# Designing a nanobody against a thioredoxin-like protein

A surface built from helices, strands and loops poses a mixed chemical problem: a binder has to cover greasy side chains without stranding the polar groups it takes away from water. The site here is such a surface, on a thioredoxin-like fold domain-containing protein from the Terrabacteria group.

Target sequence: MNIKALGGCCAKSTQNFYNIKEAVQRMGLDVEVEQVSDTNEILNYGVMSTPGLVINDRAVSVGKLLSVEDAMALIKRYQGQSVEK

Starting nanobody (VHH): QVQLQESGGGLVQPGGSLRLSCAASGFTISDYDTSWVRQAPGEGREWVSGIFPDDDSIDYADSVKGRFTIARDNVKNTLYLLMDSLKSDDTAVYYCAKQDPPRGYVGPRGSISWGQGTQVTVSS

Folding the sequences together gives this model.
């Protein structure tokens, strides 16, 4: 499982990154949250609007600052190998 | 079928002006985050400007503030980029882009719909 926080240049993106890290910690997951700030890489995930959340190479949130609880819910829903519709 | 069709590019001298148009079909342009993104030869893509429907905000990259104006015509379903005071480093292919999903966006995967691009060349 990999988890990436998209965006690095603004307060919302920074807070989103830390909220996702807190979510991972509260869930007891052994995964490092990567912050992605390169515009070209962010666009390759299909995301133009930051902040974003990527779980297992699939964007699951676009353009929203996630609360710790929102991030936990998304991680719980998408932590498997496939993405539900 | 979602389509984005850019037009209005061309060759222009420094200090010149161009207006780019992006005709949208298959979706209502005001329901989605839409932006202009450019790519210069041999470089990565650079976000230029966007209109965000949730708060009706408009934003610009620092490199184009005061020179470029983004506009949206909801009746014609068209996004515009008015470019003034063009410089040689504005030379790029300009793309119109639409962020999926729409408002209420939390879904299993985000994606971007891209136009074909229009070439803008600024040279003396």
């Amino acid at each position: 499982m990999n988890i990436k926080a998209l965006g690095g240049c603004c307060a919302k993106s920074t807070q989103n990154f830390y909220n996702i890290k807190e979510a991972v910690q509260r869930m007891g997951l052994d995964v490092e949250v990567e912050q992605v700030s390169d515009t070209n890489e962010i666009l390759n995930y299909g995301v133009m609007s930051t902040p974003g959340l990527v779980i297992n190479d699939r964007a699951v949130s676009v353009g929203k600052l996630l609360s710790v609880e929102d991030a936990m819910a998304l991680i719980k829903r998408y932590q498997g190998q496939s993405v539900e519709k | 079928q979602v389509q984005l069709q850019e037009s209005g590019g061309g060759l222009v001298q420094p200090g010149g002006s161009l207006r780019l148009s992006c005709a949208a079909s298959g979706f209502t342009i005001s329901d989605y985050d839409t932006s202009w993104v450019r790519q210069a030869p041999g470089e990565g893509r650079e976000w230029v400007s966007g209109i965000f429907p949730d708060d009706d905000s408009i934003d610009y990259a620092d490199s184009v503030k005061g020179r470029f104006t983004i506009a949206r015509d909801n009746v014609k379903n068209t996004l515009y980029l008015l470019m003034d005071s063009l410089k040689s480093d504005d030379t790029a292919v300009y793309y119109c882009a639409k962020q999926d999903p729409p408002r209420g966006y939390v879904g299993p995967r985000g994606s971007i719909s891209w136009g074909q691009g229009t070439q803008v060349t600024v040279s003396s």

All structures and outcomes below are computed predictions, and none has been confirmed by experiment. Residues are numbered sequentially along each chain, without an antibody scheme. Each mutant makes one change to the running best nanobody, initially the starting design.

1. What does Q99->L do in CDR3? The starting design has no reliable placement on the target, so Q99 has no known partners. The mutant is less likely to bind, by the model, and is dropped. Its placement is also uncertain, so contacts cannot explain the loss.

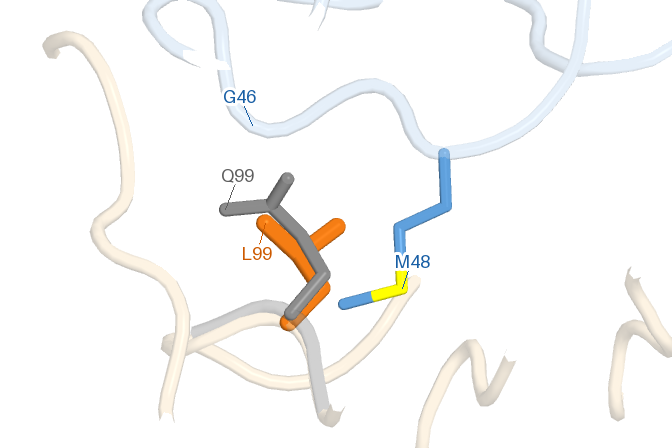
Q99->L near target G46 and M48, with the old binder laid onto the new pose, the old side chain gray, the new one orange and target residues blue. In every panel, a dashed line is a polar contact in that particular model; a bond that most other predictions lack is treated as absent in the text.

2. How does Y105->L, also in CDR3, compare? No contacts can be assigned to the tyrosine. Predicted binding is about the same, and the starting design stays. With leucine, the nanobody still has no dependable position.

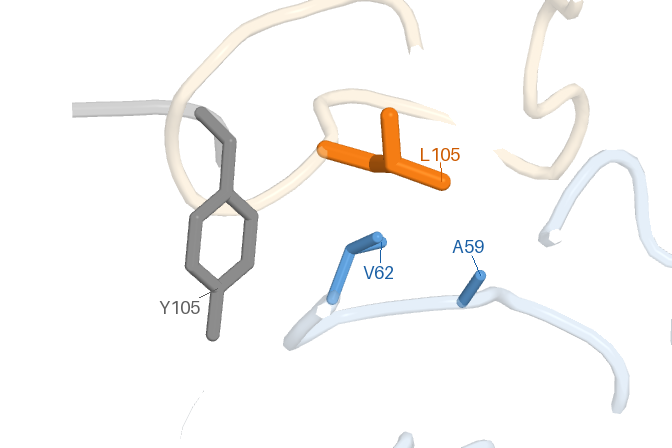
Y105->L near target A59 and V62, with the old binder laid onto the new pose.

3. What follows from R109->M, which removes a CDR3 charge? The arginine's partners are unknown. This mutant is about as likely to bind, by the model, and is not kept. M109 makes a backbone-to-backbone hydrogen bond with target A59, with no evident benefit.

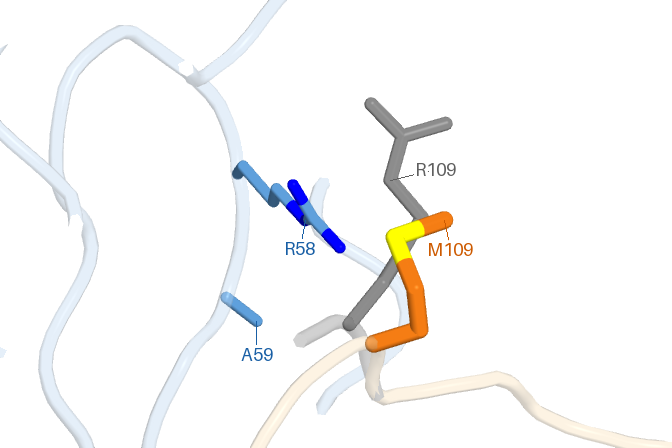
R109->M beside target R58 and A59.

4. What happens with G110->Y in CDR3? The glycine has no established contacts. The change is predicted to boost binding, and the mutant becomes the running best. Y110 lies against the target strand of A59, V60, S61 and V62, probably anchoring the loop on a surface that glycine has no side chain to cover.

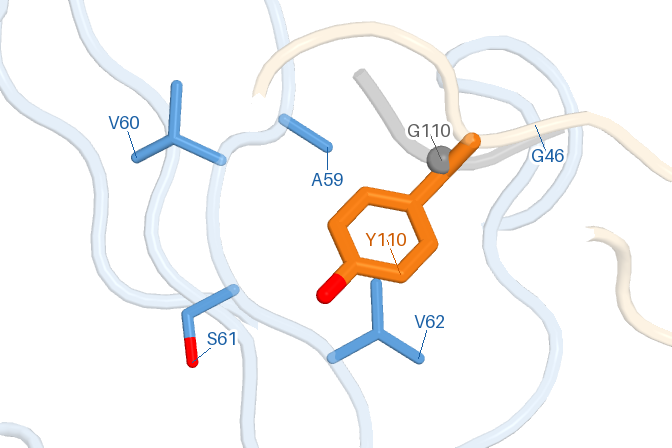
G110->Y with target G46, A59, V60, S61 and V62.

5. Does R109->T matter alongside Y110? Here R109 only grazes target A59. Predicted binding holds level, and arginine stays. T109 has no lasting contact, and while binder Y110 gains a hydrogen bond to the backbone of target V60, binder G107 loses its own. Gains and losses may roughly cancel.

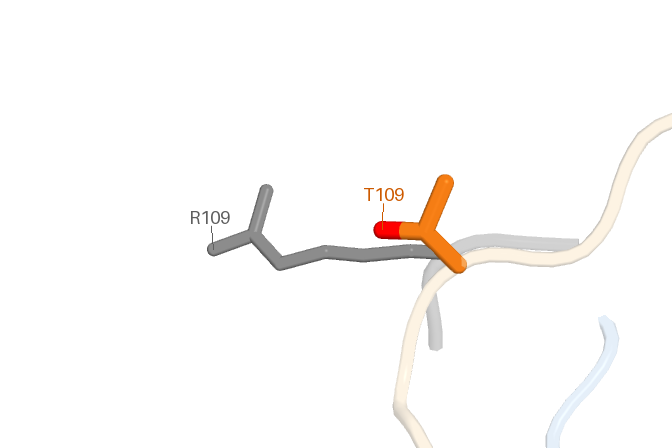
R109->T, with no target residue near enough to draw.

6. What comes of G107->I in CDR3? The glycine's backbone hydrogen-bonds to that of target V60. The mutant is about equally likely to bind, by the model, so glycine remains. I107 rests against target R77, perhaps offsetting the lost backbone bond and the lost packing of binder V106 and P108.

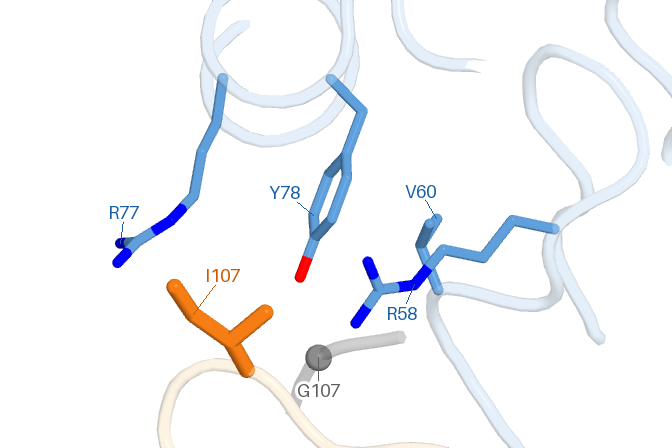
G107->I with target R58, V60, R77 and Y78.

7. How does Y110->P fare? The tyrosine covers the target strand from A59 to V62. Proline is predicted to boost binding and is carried forward. P110 still touches target A59 and V62, while new backbone hydrogen bonds join binder G104 to target V62 and G63, and binder Y105 to target V62. Proline's constrained ring may shape CDR3 for pairing with the strand.

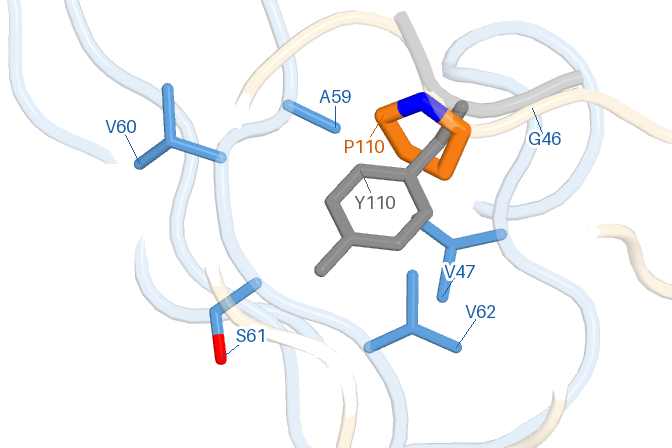
Y110->P with target G46, V47 and A59 through V62.

8. What does R109->T do next to P110? R109 now forms a salt bridge with target E84, though it also sits near the positive target R58. The change is predicted to diminish binding and is discarded. T109 merely brushes target R58 and A59, and binder G104, Y105 and V106 lose contacts. The salt bridge, absent in mutant 5, may explain why the same change costs more here.

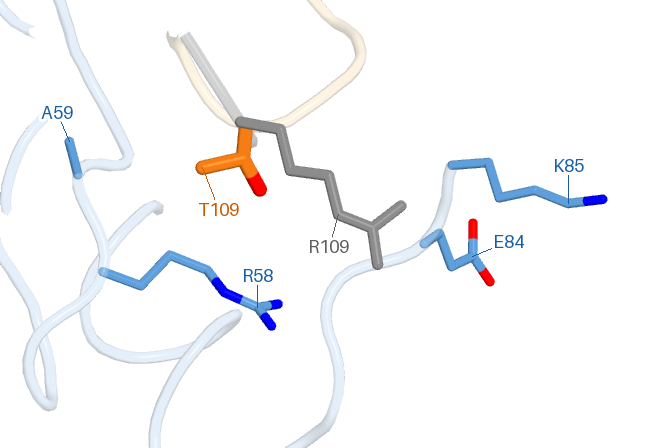
R109->T with target R58, A59, E84 and K85.

9. What if Y105->G removes a side chain entirely? Y105 meets target V62 through both packing and a backbone hydrogen bond. By the model, the mutant is far less likely to bind, and tyrosine stays. G105 only grazes target V60, and its neighbors lose contacts too. Lost bulk and added flexibility probably loosen the loop. Leucine, neutral earlier, retains bulk and was tried without a settled interface.

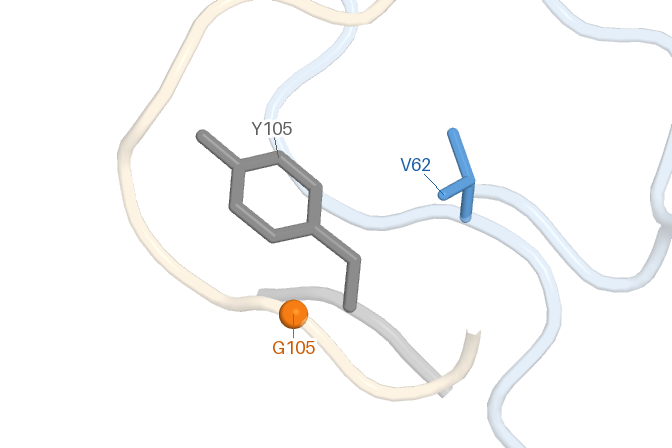
Y105->G beside target V62.

10. What is the effect of V106->L in CDR3? The valine nestles against target K64 and L74. The change is predicted to diminish binding sharply and is dropped. L106 finds no stable partner, and binder R45, in the framework, loses its hydrogen bonds to target N40 and N44. The spot seems to need valine's compact shape as well as its greasiness.

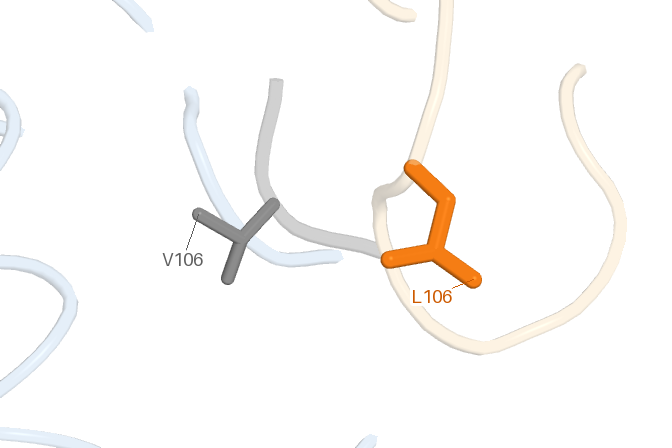
V106->L, with the old binder laid onto the new pose and no target residue near enough to draw.

11. How does CDR3 respond to P108->Y? The proline lightly touches target A59 and Y78. The mutant is less likely to bind, by the model, so proline is retained. Y108 makes no persistent contact, and binder Y105 and V106 lose packing on target V62 and K64, respectively. Proline's contribution may be mainly to loop shape.

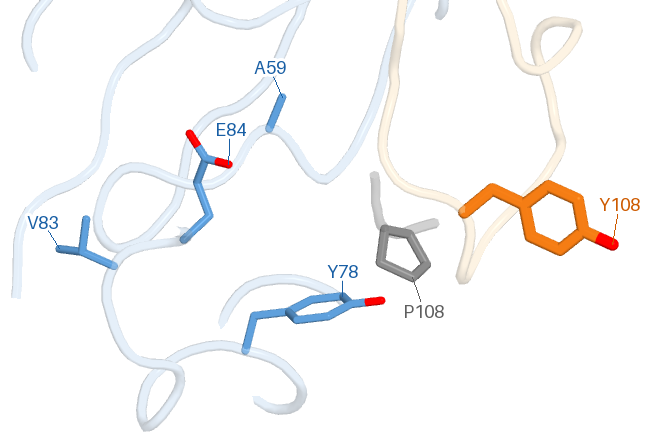
P108->Y with target A59, Y78, V83 and E84.

12. What about D33->F in CDR1? The aspartate hydrogen-bonds to target S49. Phenylalanine is predicted to diminish binding and is not adopted. F33 presses against target M48 and S49, but the hydrogen bond is gone, and binder Q99 loses its bond to target G46 and its packing on target M48. The ring may crowd out more useful contacts.

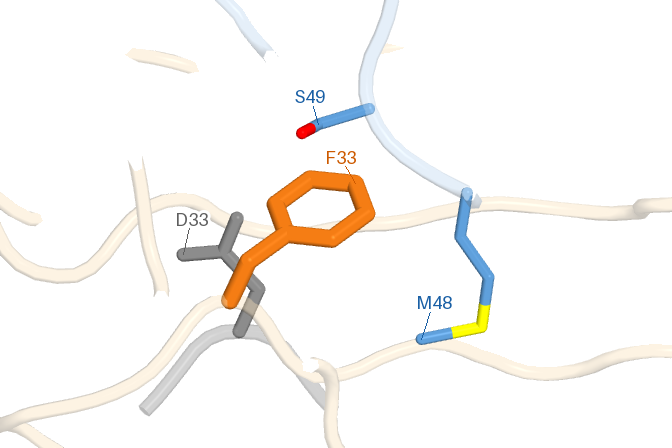
D33->F beside target M48 and S49.

13. What does Q99->L do in the present running best? Q99 hydrogen-bonds to the backbone of target G46, M48 and S49 and lies against target M48 and V62. The mutant is much less likely to bind, by the model, and is set aside. It can no longer be placed reliably, plausibly because leucine lacks the amide that satisfies this target loop's backbone.

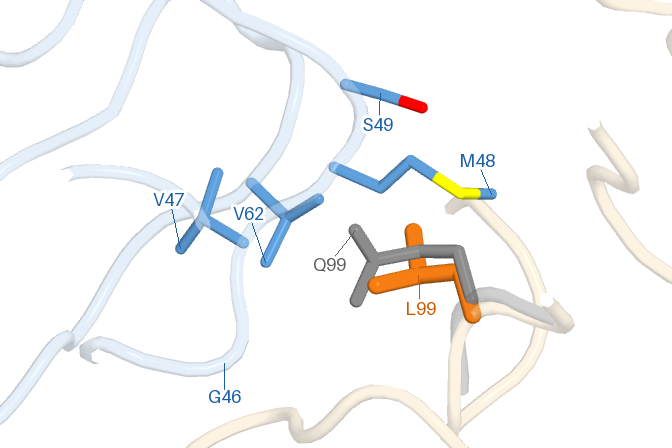
Q99->L laid onto the earlier design's pose, with target G46 through S49 and V62.

14. How does R103->N play out in CDR3? The arginine rests on target S49 and G63. The change is predicted to diminish binding greatly, and arginine is kept. N103 holds no steady contact, and binder G104, Y105 and V106 lose interactions, despite gains elsewhere. Asparagine is probably too short to reach the same surface.

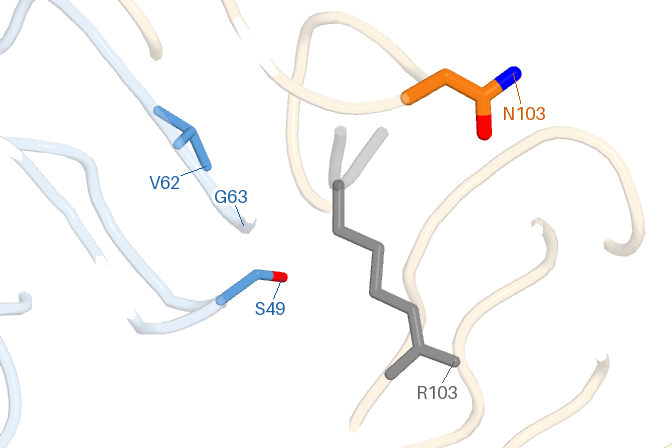
R103->N with target S49, V62 and G63.

15. And R103->S? It replaces the same arginine lying on target S49 and G63. This mutant is less likely to bind, by the model, and is also dropped. S103 has no regular partner, and binder G104 and Y105 lose backbone bonds, again suggesting that reach matters. A new salt bridge from binder D55 to target K12 may make the loss milder than with asparagine.

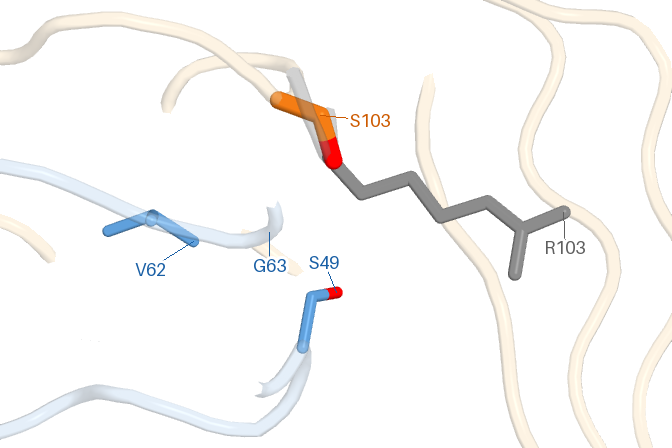
R103->S with target S49, V62 and G63.

16. What results from Q99->W? The glutamine bonds to the backbone of target G46, M48 and S49. Tryptophan is predicted to diminish binding severely, so glutamine stays. As with leucine, no trustworthy placement emerges. The bulky ring probably cannot reproduce an amide that both donates and accepts hydrogen bonds.

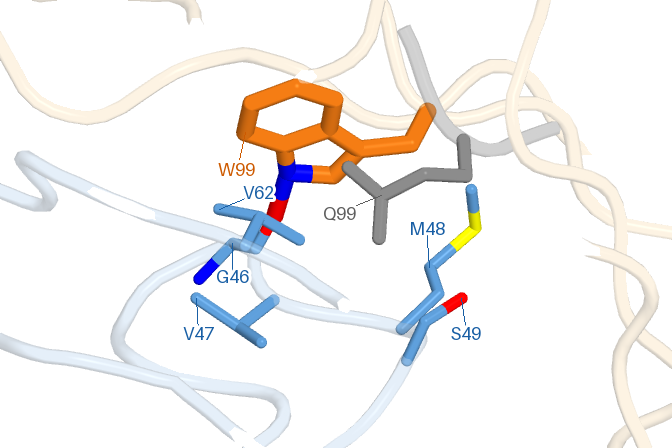
Q99->W laid onto the earlier design's pose, with target G46 through S49 and V62.

17. What does P102->S do in CDR3? The proline has no sustained contact with the target. The mutant is more likely to bind, by the model, and becomes the running best. S102 only skims target V62, so direct contact does not explain the gain. A freer backbone here might help the loop settle.

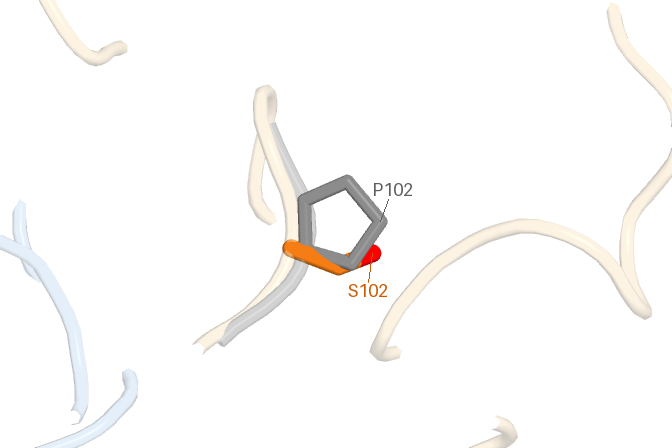
P102->S, with no target residue near enough to draw.

The overall best is mutant 17, which carries P102->S and G110->P, the latter reached by way of tyrosine. By the model, it is far more likely to bind than the starting design, and its interface is predicted with confidence.

Final sequence: QVQLQESGGGLVQPGGSLRLSCAASGFTISDYDTSWVRQAPGEGREWVSGIFPDDDSIDYADSVKGRFTIARDNVKNTLYLLMDSLKSDDTAVYYCAKQDPSRGYVGPRPSISWGQGTQVTVSS

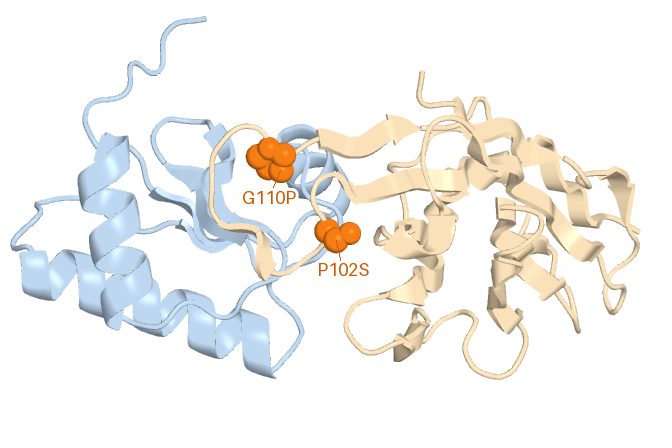
The whole final complex, with the target pale blue, the binder pale orange and the changed side chains, S102 and P110, as orange spheres.

The predictions favor a binder whose CDR3 hydrogen-bonds to the target's backbone. Binder Q99 supplies an amide to the loop at target G46, M48 and S49, while the backbones of binder G104, Y105 and G107 pair with the stretch from target V60 to G63. Around these bonds, the favored binder side chains are long at 103, bulky at 105 and compact and branched at 106, with proline at 108 and 110, serine at 102 and a hydrogen-bonding aspartate at 33. Arginine is preferred to threonine at 109 once P110 is present, although it has no steady contact in the final complex.

Binder R45 bonds to target N40 and N44, and binder S35, A97, I112 and W114 together cover target L43 and M48, though no mutant tests these positions. The predictions argue against replacing the binder's polar contacts at 33 and 99 with hydrophobic bulk, shortening 103, stripping the side chain from 105, or enlarging 106 or 108.